The target was the bacterial biotin carboxyl carrier protein of acetyl-CoA carboxylase.

Target sequence: MEIEDIRKLIELMRENDLTEFEMEDQGFRISLKRGTAEVSNQSMATGIMPVPTAPPATPSQPPAQPGSVETKDEEGGLIPIKAPMVGTFYRASSPEADPFVSLGQEIEEDSVVCIIEAMKVMNEIKAETKGIIRKILVENATPVEFGQVLFLVEPR

Starting minibinder: GPSPPDIRVRIKFADGSSFRFNLDDLDDDDMEELFRATGMTERQRRAFRRIVRFLRRIRRRRR

In silico complex, binder last:
């Protein structure tokens, strides 16, 4: 439980390709995130330390092509977020929590939009697209099937 | 009565997959169906089993 258990946990994370681990046990909470932020990162940073410049952001432009959308009934080219698995759809992490997303909310590719629970394991579903939530097609606590559309997103 | 220990866990793999569960809710007899339902790869399945076994061992030693 002490430092030795934490060291073994970090080794397990390295050996098994985990990047994040969180655990809560009766009010005790531990959160471990692996990236390159440990002490070993400092050792690797031996004197070559100017932070690399951010990539140049060239927002080339937002000129919408005046072409038409290929799919007619997608209401102006909305992008669906589909269920990657069978299970029960939840909009929040717990009954008392706020929903992950709401209508009109801007999301990013790595934003969590819902949970699908299967076999007592909850899978956090990422948007994988950037945009604004325009429709939520599934009610909380209802079953969903593989490929079922959960959200419609206006791309940005 | 006294509620059993309730260890809530979240893990995230390098491919971005993220899973949340209660350690005490996992049934070894149902693991194959769990892996199939969640879409875990064979590598992730082995990792998941190792992590669960490790956490169960720590839980027993904390008494």
């Amino acid at each position: 439980m002490e430092i030795e258990d934490i060291r073994k946990l970090i080794e397990l994370m390295r050996e098994n390709d985990l990047t994040e681990f969180e655990m809560e046990d009766q009010g005790f909470r531990i959160s471990l995130k692996r990236g390159t932020a440990e002490v070993s990162n400092q050792s690797m940073a031996t004197g070559i330390m100017p932070v690399p410049t951010a990539p140049p952001a060239t927002p080339s432009q937002p000129p919408a092509q005046p072409g038409s959308v290929e799919t007619k009934d997608e209401e102006g080219g909305l992008i669906p977020i589909k269920a990657p698995m069978v299970g029960t759809f939840y909009r929040a992490s717990s009954p008392e929590a706020d929903p992950f997303v709401s209508l009109g909310q801007e999301i990013e590719e790595d934003s969590v939009v819902c949970i699908i629970e299967a076999m007592k394991v909850m899978n956090e579903i990422k948007a994988e697209t950037k945009g604004i939530i325009r429709k939520i097609l599934v009610e909380n606590a209802t079953p969903v099937e593989f490929g079922q559309v959960l959200f419609l997103v206006e791309p940005r | 009565g006294p509620s059993p220990p309730d260890i809530r866990v979240r893990i995230k793999f390098a491919d971005g997959s993220s899973f949340r569960f209660n350690l005490d809710d996992l049934d070894d007899d149902d693991m194959e169906e769990l892996f199939r339902a969640t879409g875990m790869t064979e590598r992730q399945r082995r990792a998941f089993r190792r992590i669960v076994r490790f956490l169960r061992r720590i839980r027993r030693r904390r008494r």

All structures and binding effects here were predicted by computation, not measured in a lab.

The first mutant combined the binder edits P2Y and R8P, and predicted binding was reduced. Position 2 made no lasting contact as either residue. R8, in the binder's first strand, had a backbone hydrogen bond to target E24, which proline kept while also packing against E24. Proline lacks a backbone NH and generally suits strands poorly, so the cost may have been strain.

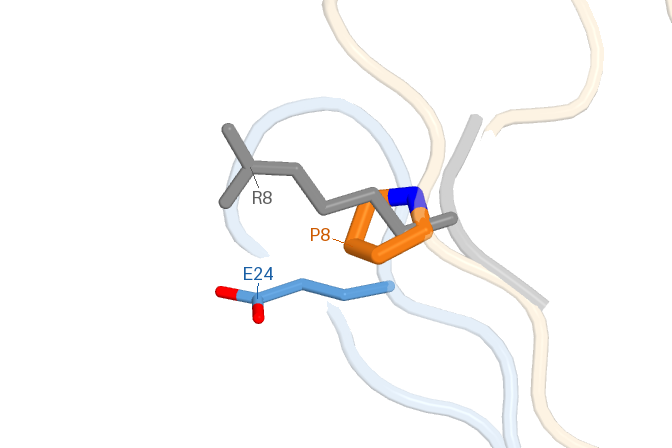
R8P beside target E24, with the old side chain in gray, the new one in orange and the target in blue. In every panel, a dashed line is a polar contact in that particular model; the text goes by what most predictions agree on, which may be fewer bonds.

Pairing P2Y with S18A gave a predicted gain, and this became the best design so far. Y2 still had no stable partner. In the second strand, A18 gave up serine's side-chain hydrogen bond to target E124 but kept the backbone bond and the packing. The hydroxyl therefore looked dispensable, although the contacts did not explain the gain.

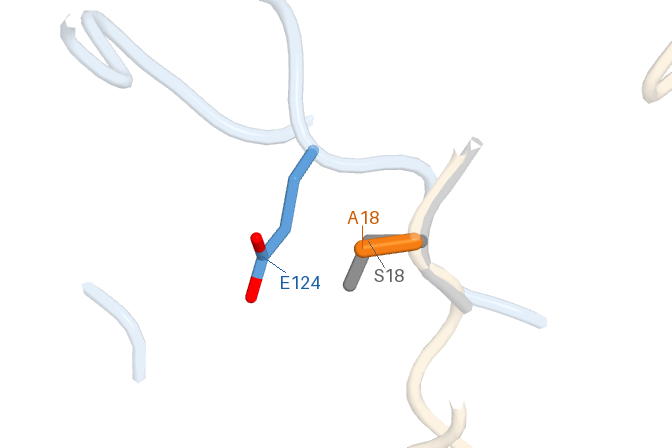
S18A beside target E124.

Predicted affinity fell when S3P, A14K and D30E were added to that design. Position 3 stayed out of the interface, while K14 kept its backbone bond to target D17 and also reached T19. In the first helix, E30 traded packing on target M119 for a salt bridge with K120, and binder T38 shifted from target V121 to M85. The new charge pair may not have repaid the disturbed packing.

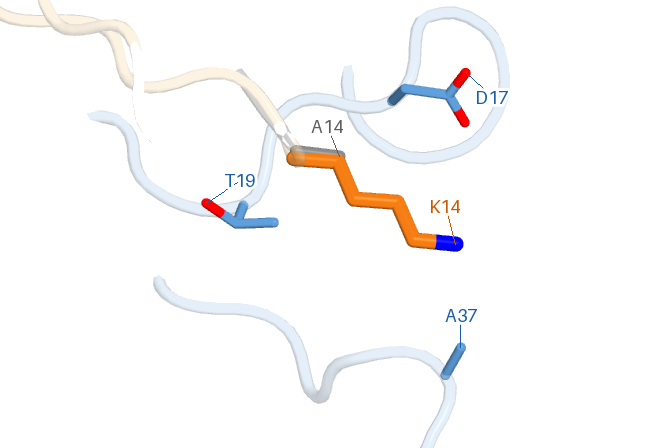
A14K with target D17 and T19.

A14K with R59E left predicted binding essentially unchanged, so neither was kept. Lysine made the same backbone bond and packing with target D17 as alanine, and position 59 had no consistent contact with either charge. This suggested that A14K alone had not caused the previous loss.

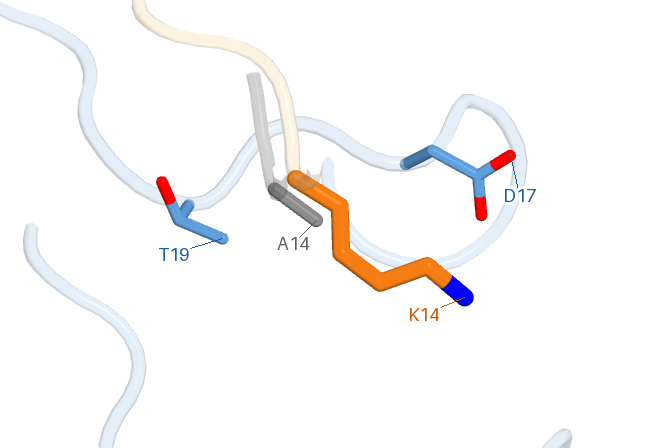
A14K near target D17 and T19.

The mutant carrying F19Y and D25E showed a predicted loss. Y19 lay against target V121 and N123 as phenylalanine had, while binder E25 replaced packing on target K120 with a hydrogen bond from its backbone. Binder D30 gained a salt bridge to K120, but T38 again left target V121. A hydroxyl beside that nonpolar valine could have been costly, though the edits were not separated.

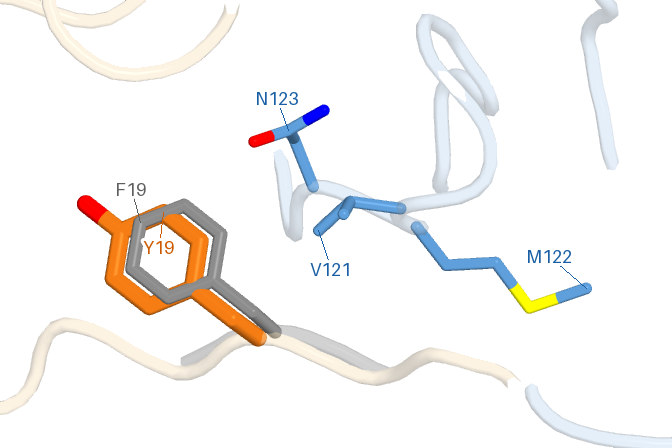
F19Y with target V121, M122 and N123.

I7R together with F19H reduced predicted binding. I7 had rested on target M23 and D25, and arginine kept only the D25 contact. H19 hydrogen-bonded to target N123 but lost the phenyl ring's packing on V121 and N123. Both edits put polar groups where hydrophobic ones had covered the target, a plausible reason for the loss.

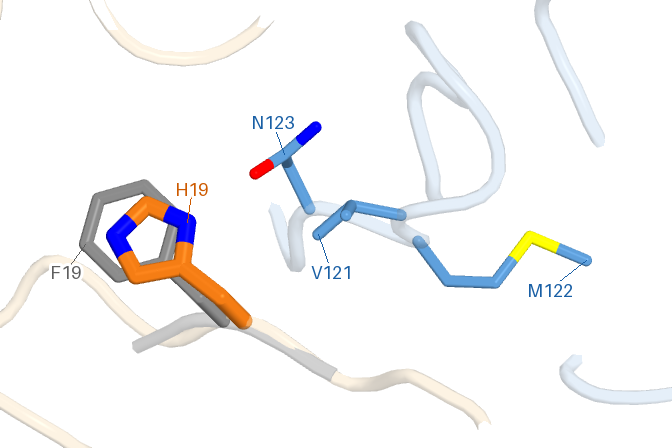
F19H with target V121, M122 and N123.

With P5S and D30M, predicted affinity fell. Neither proline nor serine at position 5 held a regular contact. M30 packed against target K120 instead of M119, and binder T38 moved from target V121 to M85. The earlier D30E mutant had rearranged similarly, hinting that a longer side chain here unsettled the first helix in this background.

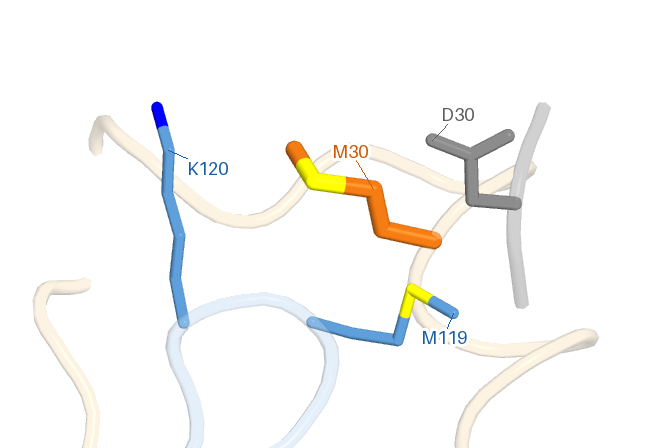
D30M with target M119 and K120.

Next came D25E with R61K, a predicted loss. R61, in the second helix, had formed a salt bridge with target D5, and lysine did not maintain it despite having the same charge. Arginine's longer reach and broader charged group may have mattered. E25 repeated its backbone bond to target K120, again with binder T38 leaving V121, so either edit could have contributed.

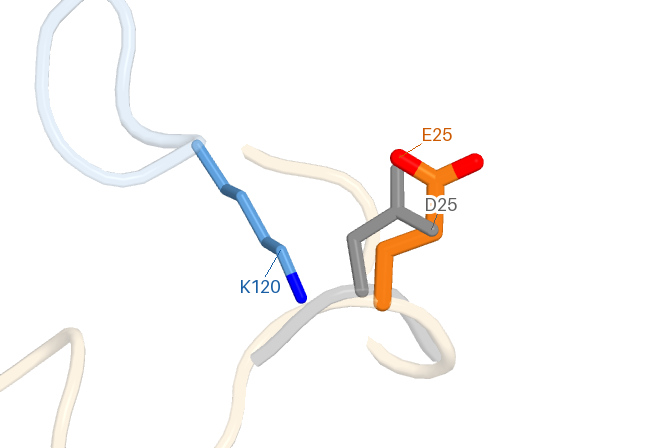
Binder edit D25E beside target K120.

R10E plus I11W caused a large predicted loss. In the first strand, R10 had formed salt bridges with target E20, E22 and E124, while I11 sat against L18 and F21. The mutant could not be placed reliably on the target, so its contacts were unknown. Glutamate would probably have been repelled by that acidic cluster, and tryptophan may have been too bulky for isoleucine's place.

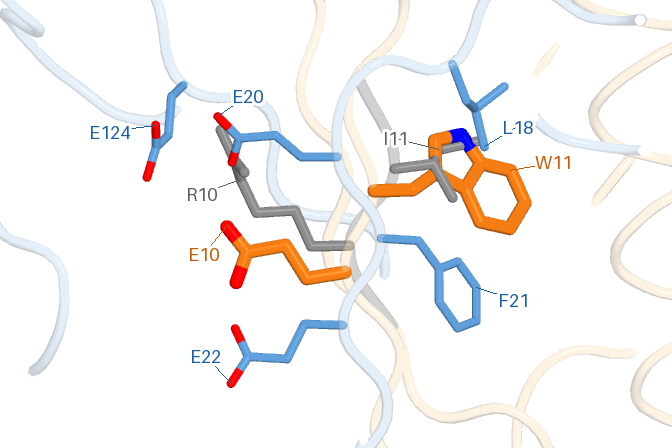
R10E and I11W with target L18, E20, F21, E22 and E124.

Predicted binding improved with D25A, L34F and A47G, and all were carried forward. L34 had touched target M119 and V121, and the larger phenylalanine extended that coverage to M85 and N123. Binder A25 and G47 only grazed target K120 and N16, respectively. Binder F21 and T38 both left target V121, with T38 moving to M85, so that shift was not always harmful. An aromatic ring filling this methionine-rich patch was an appealing explanation, but no mutant isolated it.

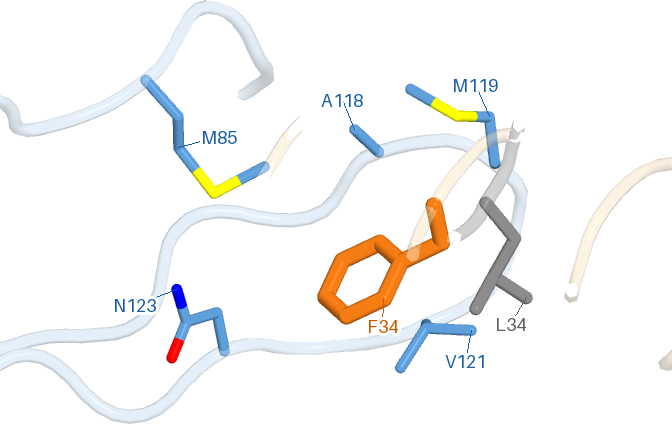
L34F with target M85, A118, M119, V121 and N123.

On that background, V9A and F54W raised predicted affinity, giving a new best design so far. F54 had lain along target helix residues D5, K8, L9 and L12. Tryptophan kept these, reached M1, F21 and M23, and hydrogen-bonded to the D5 backbone, which a phenyl ring cannot do. Meanwhile, A9 gave up valine's contact with target F21, and binder L55 gained M23. The smaller residue at 9 may have made room for the larger one at 54.

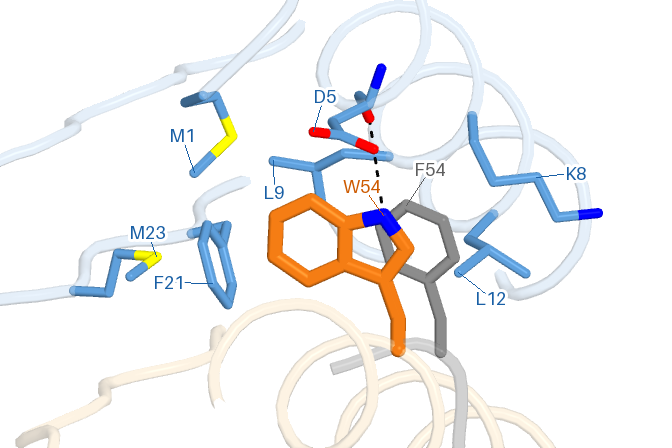
F54W with target M1, D5, K8, L9, L12, F21 and M23.

A mutant with A9V, A14K and F19Y had reduced predicted binding. The restored valine reclaimed target F21, while binder I51 and W54 lost it, and W54 also lost its hydrogen bond to target D5. K14 added a contact with target T19, and Y19 kept phenylalanine's partners. This supported the idea that V9 and W54 competed for space, although F19Y had also appeared in an earlier loss.

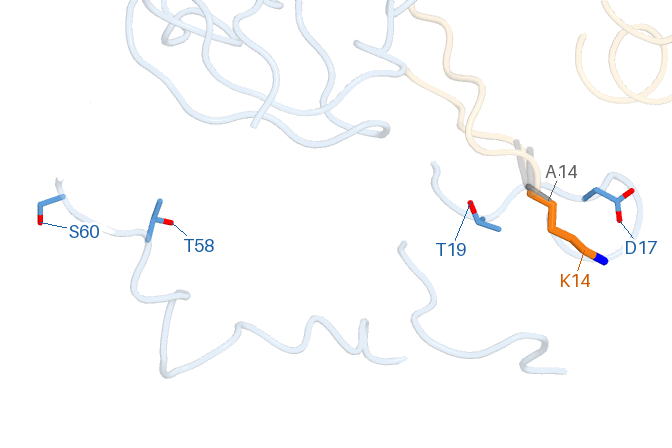
A14K with target residues including D17 and T19.

D30E and A37L made no appreciable difference to predicted binding and were not retained. This time E30 held on to target M119 while adding K120, and L37 moved from target M119 to M85 and V86. With F34 in place, this part of the first helix seemed to tolerate larger side chains without profiting from them.

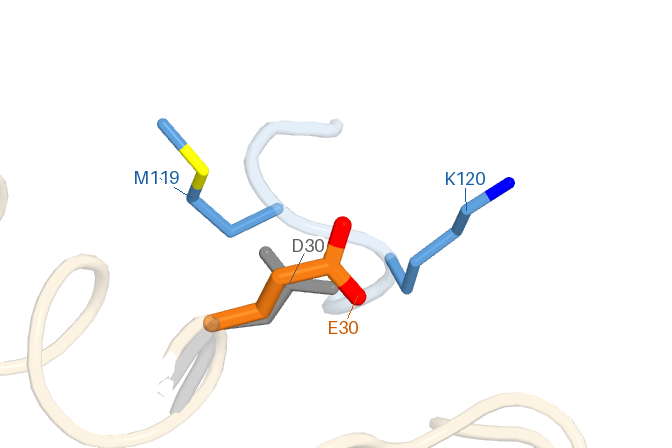
D30E with target M119 and K120.

Predicted affinity fell sharply with R8P and I58V. The edited residues kept their partners: P8 its backbone bond to target E24, and V58 its packing on M1 and D5. The difference appeared at binder W54, which lost target F21, M23 and the hydrogen bond to D5. Since both R8P mutants had fared badly, a distorted first strand was a reasonable suspect.

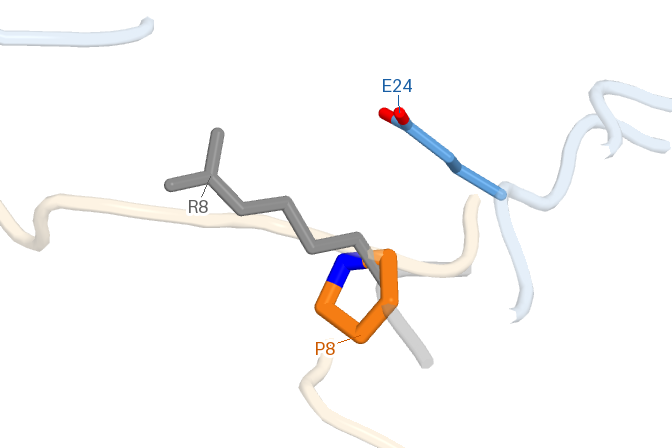
R8P next to target E24.

The combination of S3P, P4Y and D15S left predicted affinity about level. Positions 3 and 4 had no persistent contacts before or after, and S15 only brushed target K126. These loop side chains apparently had little to offer the interface, and the edits were dropped.

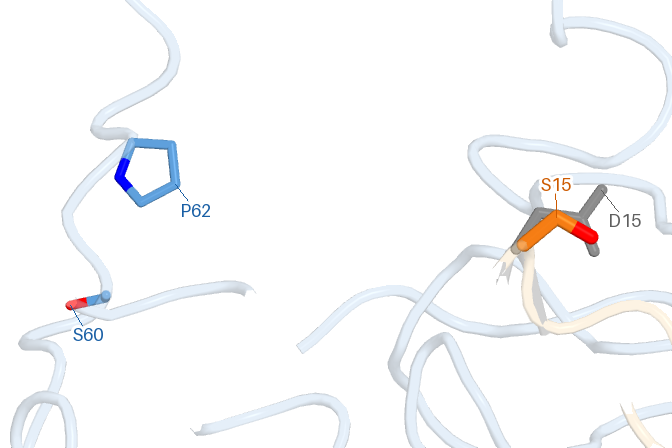
D15S with target S60 and P62.

For A14K with I58V, predicted binding was also effectively unchanged, and the best design so far stood. K14 preserved the contacts with target D17, while the shorter V58 kept target M1 but lost D5. Because valine was tolerated here, R8P became the likelier cause of the sharp fall seen when they were paired.

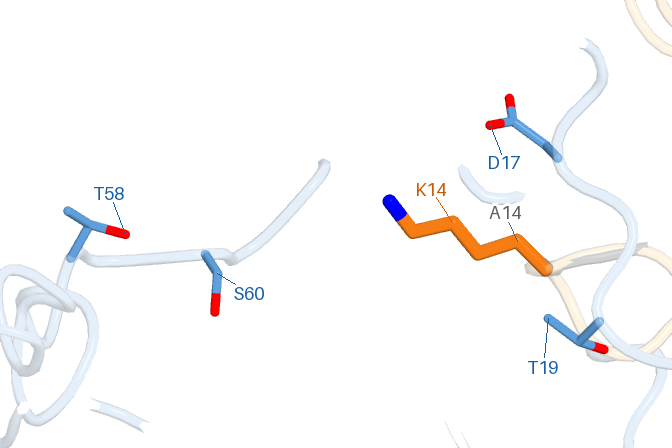
A14K with nearby target residues, including D17 and T19.

R10Y, A37R and R62F together greatly reduced predicted binding. Y10 kept the backbone bond to target E22 and still lay against E20, E22 and E124, but could not form arginine's salt bridges. F62 likewise lost a salt bridge to target D25 while gaining packing on M1 and F28, and R37 stayed on M119. Aromatic packing seemed a poor substitute for charge pairing on this acidic surface.

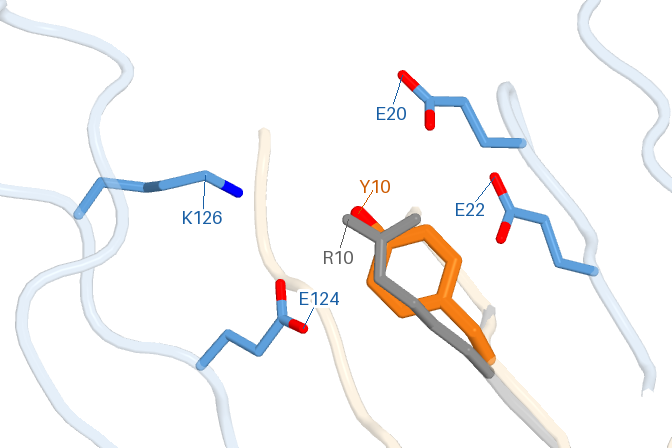
R10Y with target E20, E22, E124 and K126.

A predicted loss followed from W54V and R62I. Of tryptophan's broad footprint across the target's helix and strand, valine retained only L9, and the hydrogen bond to D5 disappeared. I62 lost the salt bridge to target D25 and scarcely reached the surface. Both edits removed interactions, so both probably contributed.

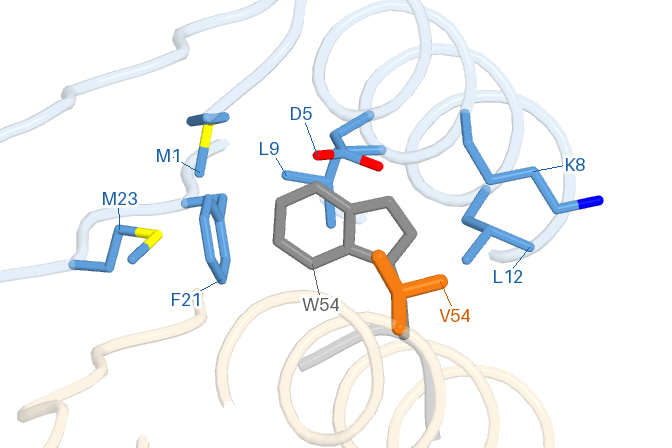
W54V with target M1, D5, K8, L9, L12, F21 and M23.

With R10L and F19M, predicted affinity fell steeply. Leucine kept the backbone bond to target E22 and packed on E20 and E22, but made no salt bridges. M19 held target V121 and lost N123. Elsewhere, binder K12 lost its salt bridge to target E20, A18 its backbone bond to E124, and F34 its contact with M119. Every mutant replacing R10 had suffered a large loss, which pointed to its charge, though it was never edited alone.

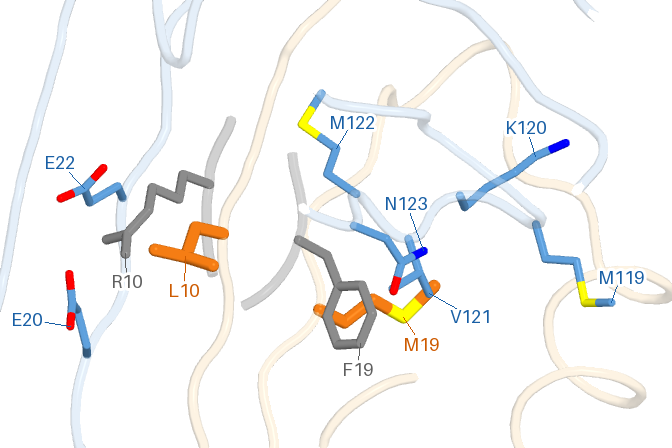
R10L and F19M with target E20, E22 and M119 through N123.

The best design overall was the V9A and F54W mutant, which also carried P2Y, S18A, D25A, L34F and A47G. Its predicted binding was much better than the starting design's, and its interface was modelled with confidence.

Final sequence: GYSPPDIRARIKFADGSAFRFNLDALDDDDMEEFFRATGMTERQRRGFRRIVRWLRRIRRRRR

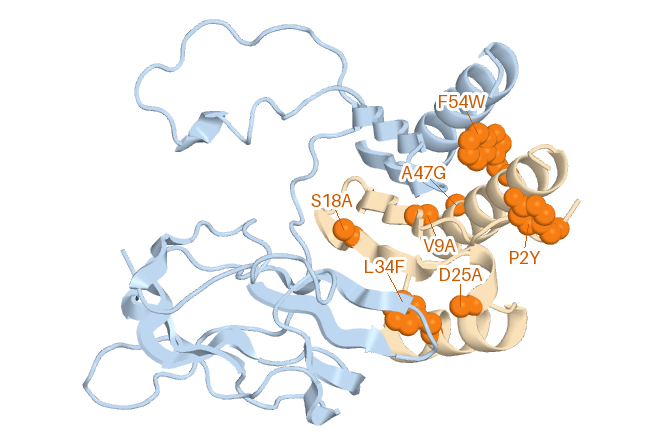
The final complex, with the target in pale blue, the binder in pale orange and the side chains that differ from the start as orange spheres.

Taken together, the predictions favored a binder that paired its backbone with two target segments: binder positions 8, 10, 12 and 14 along target D17 to E24, and positions 18 and 20 with target E124 and M122. They favored arginine at binder position 10, facing target E20, E22 and E124. Binder R61 and R62 added charge pairs with target D5 and D25, though their individual worth was less certain.

For packing, the favored arrangement was tryptophan at binder position 54, spanning the target's N-terminal helix, F21 and M23, with a small residue at 9 apparently leaving it room. Isoleucines at binder positions 7 and 11 covered target M23, L18 and F21, while phenylalanines at 19 and 34 covered the patch around target M85, M119, V121 and N123. Alanine sufficed at binder position 18, and loop positions 3, 4, 14 and 15 appeared tolerant.

The predictions argued against proline at binder position 8, a neutral or acidic residue at 10, replacing F19 with a more polar or flexible side chain, and shrinking or crowding W54. New salt bridges to target K120 never accompanied a predicted gain. Since every mutant carried several edits, these preferences were inferences from combinations.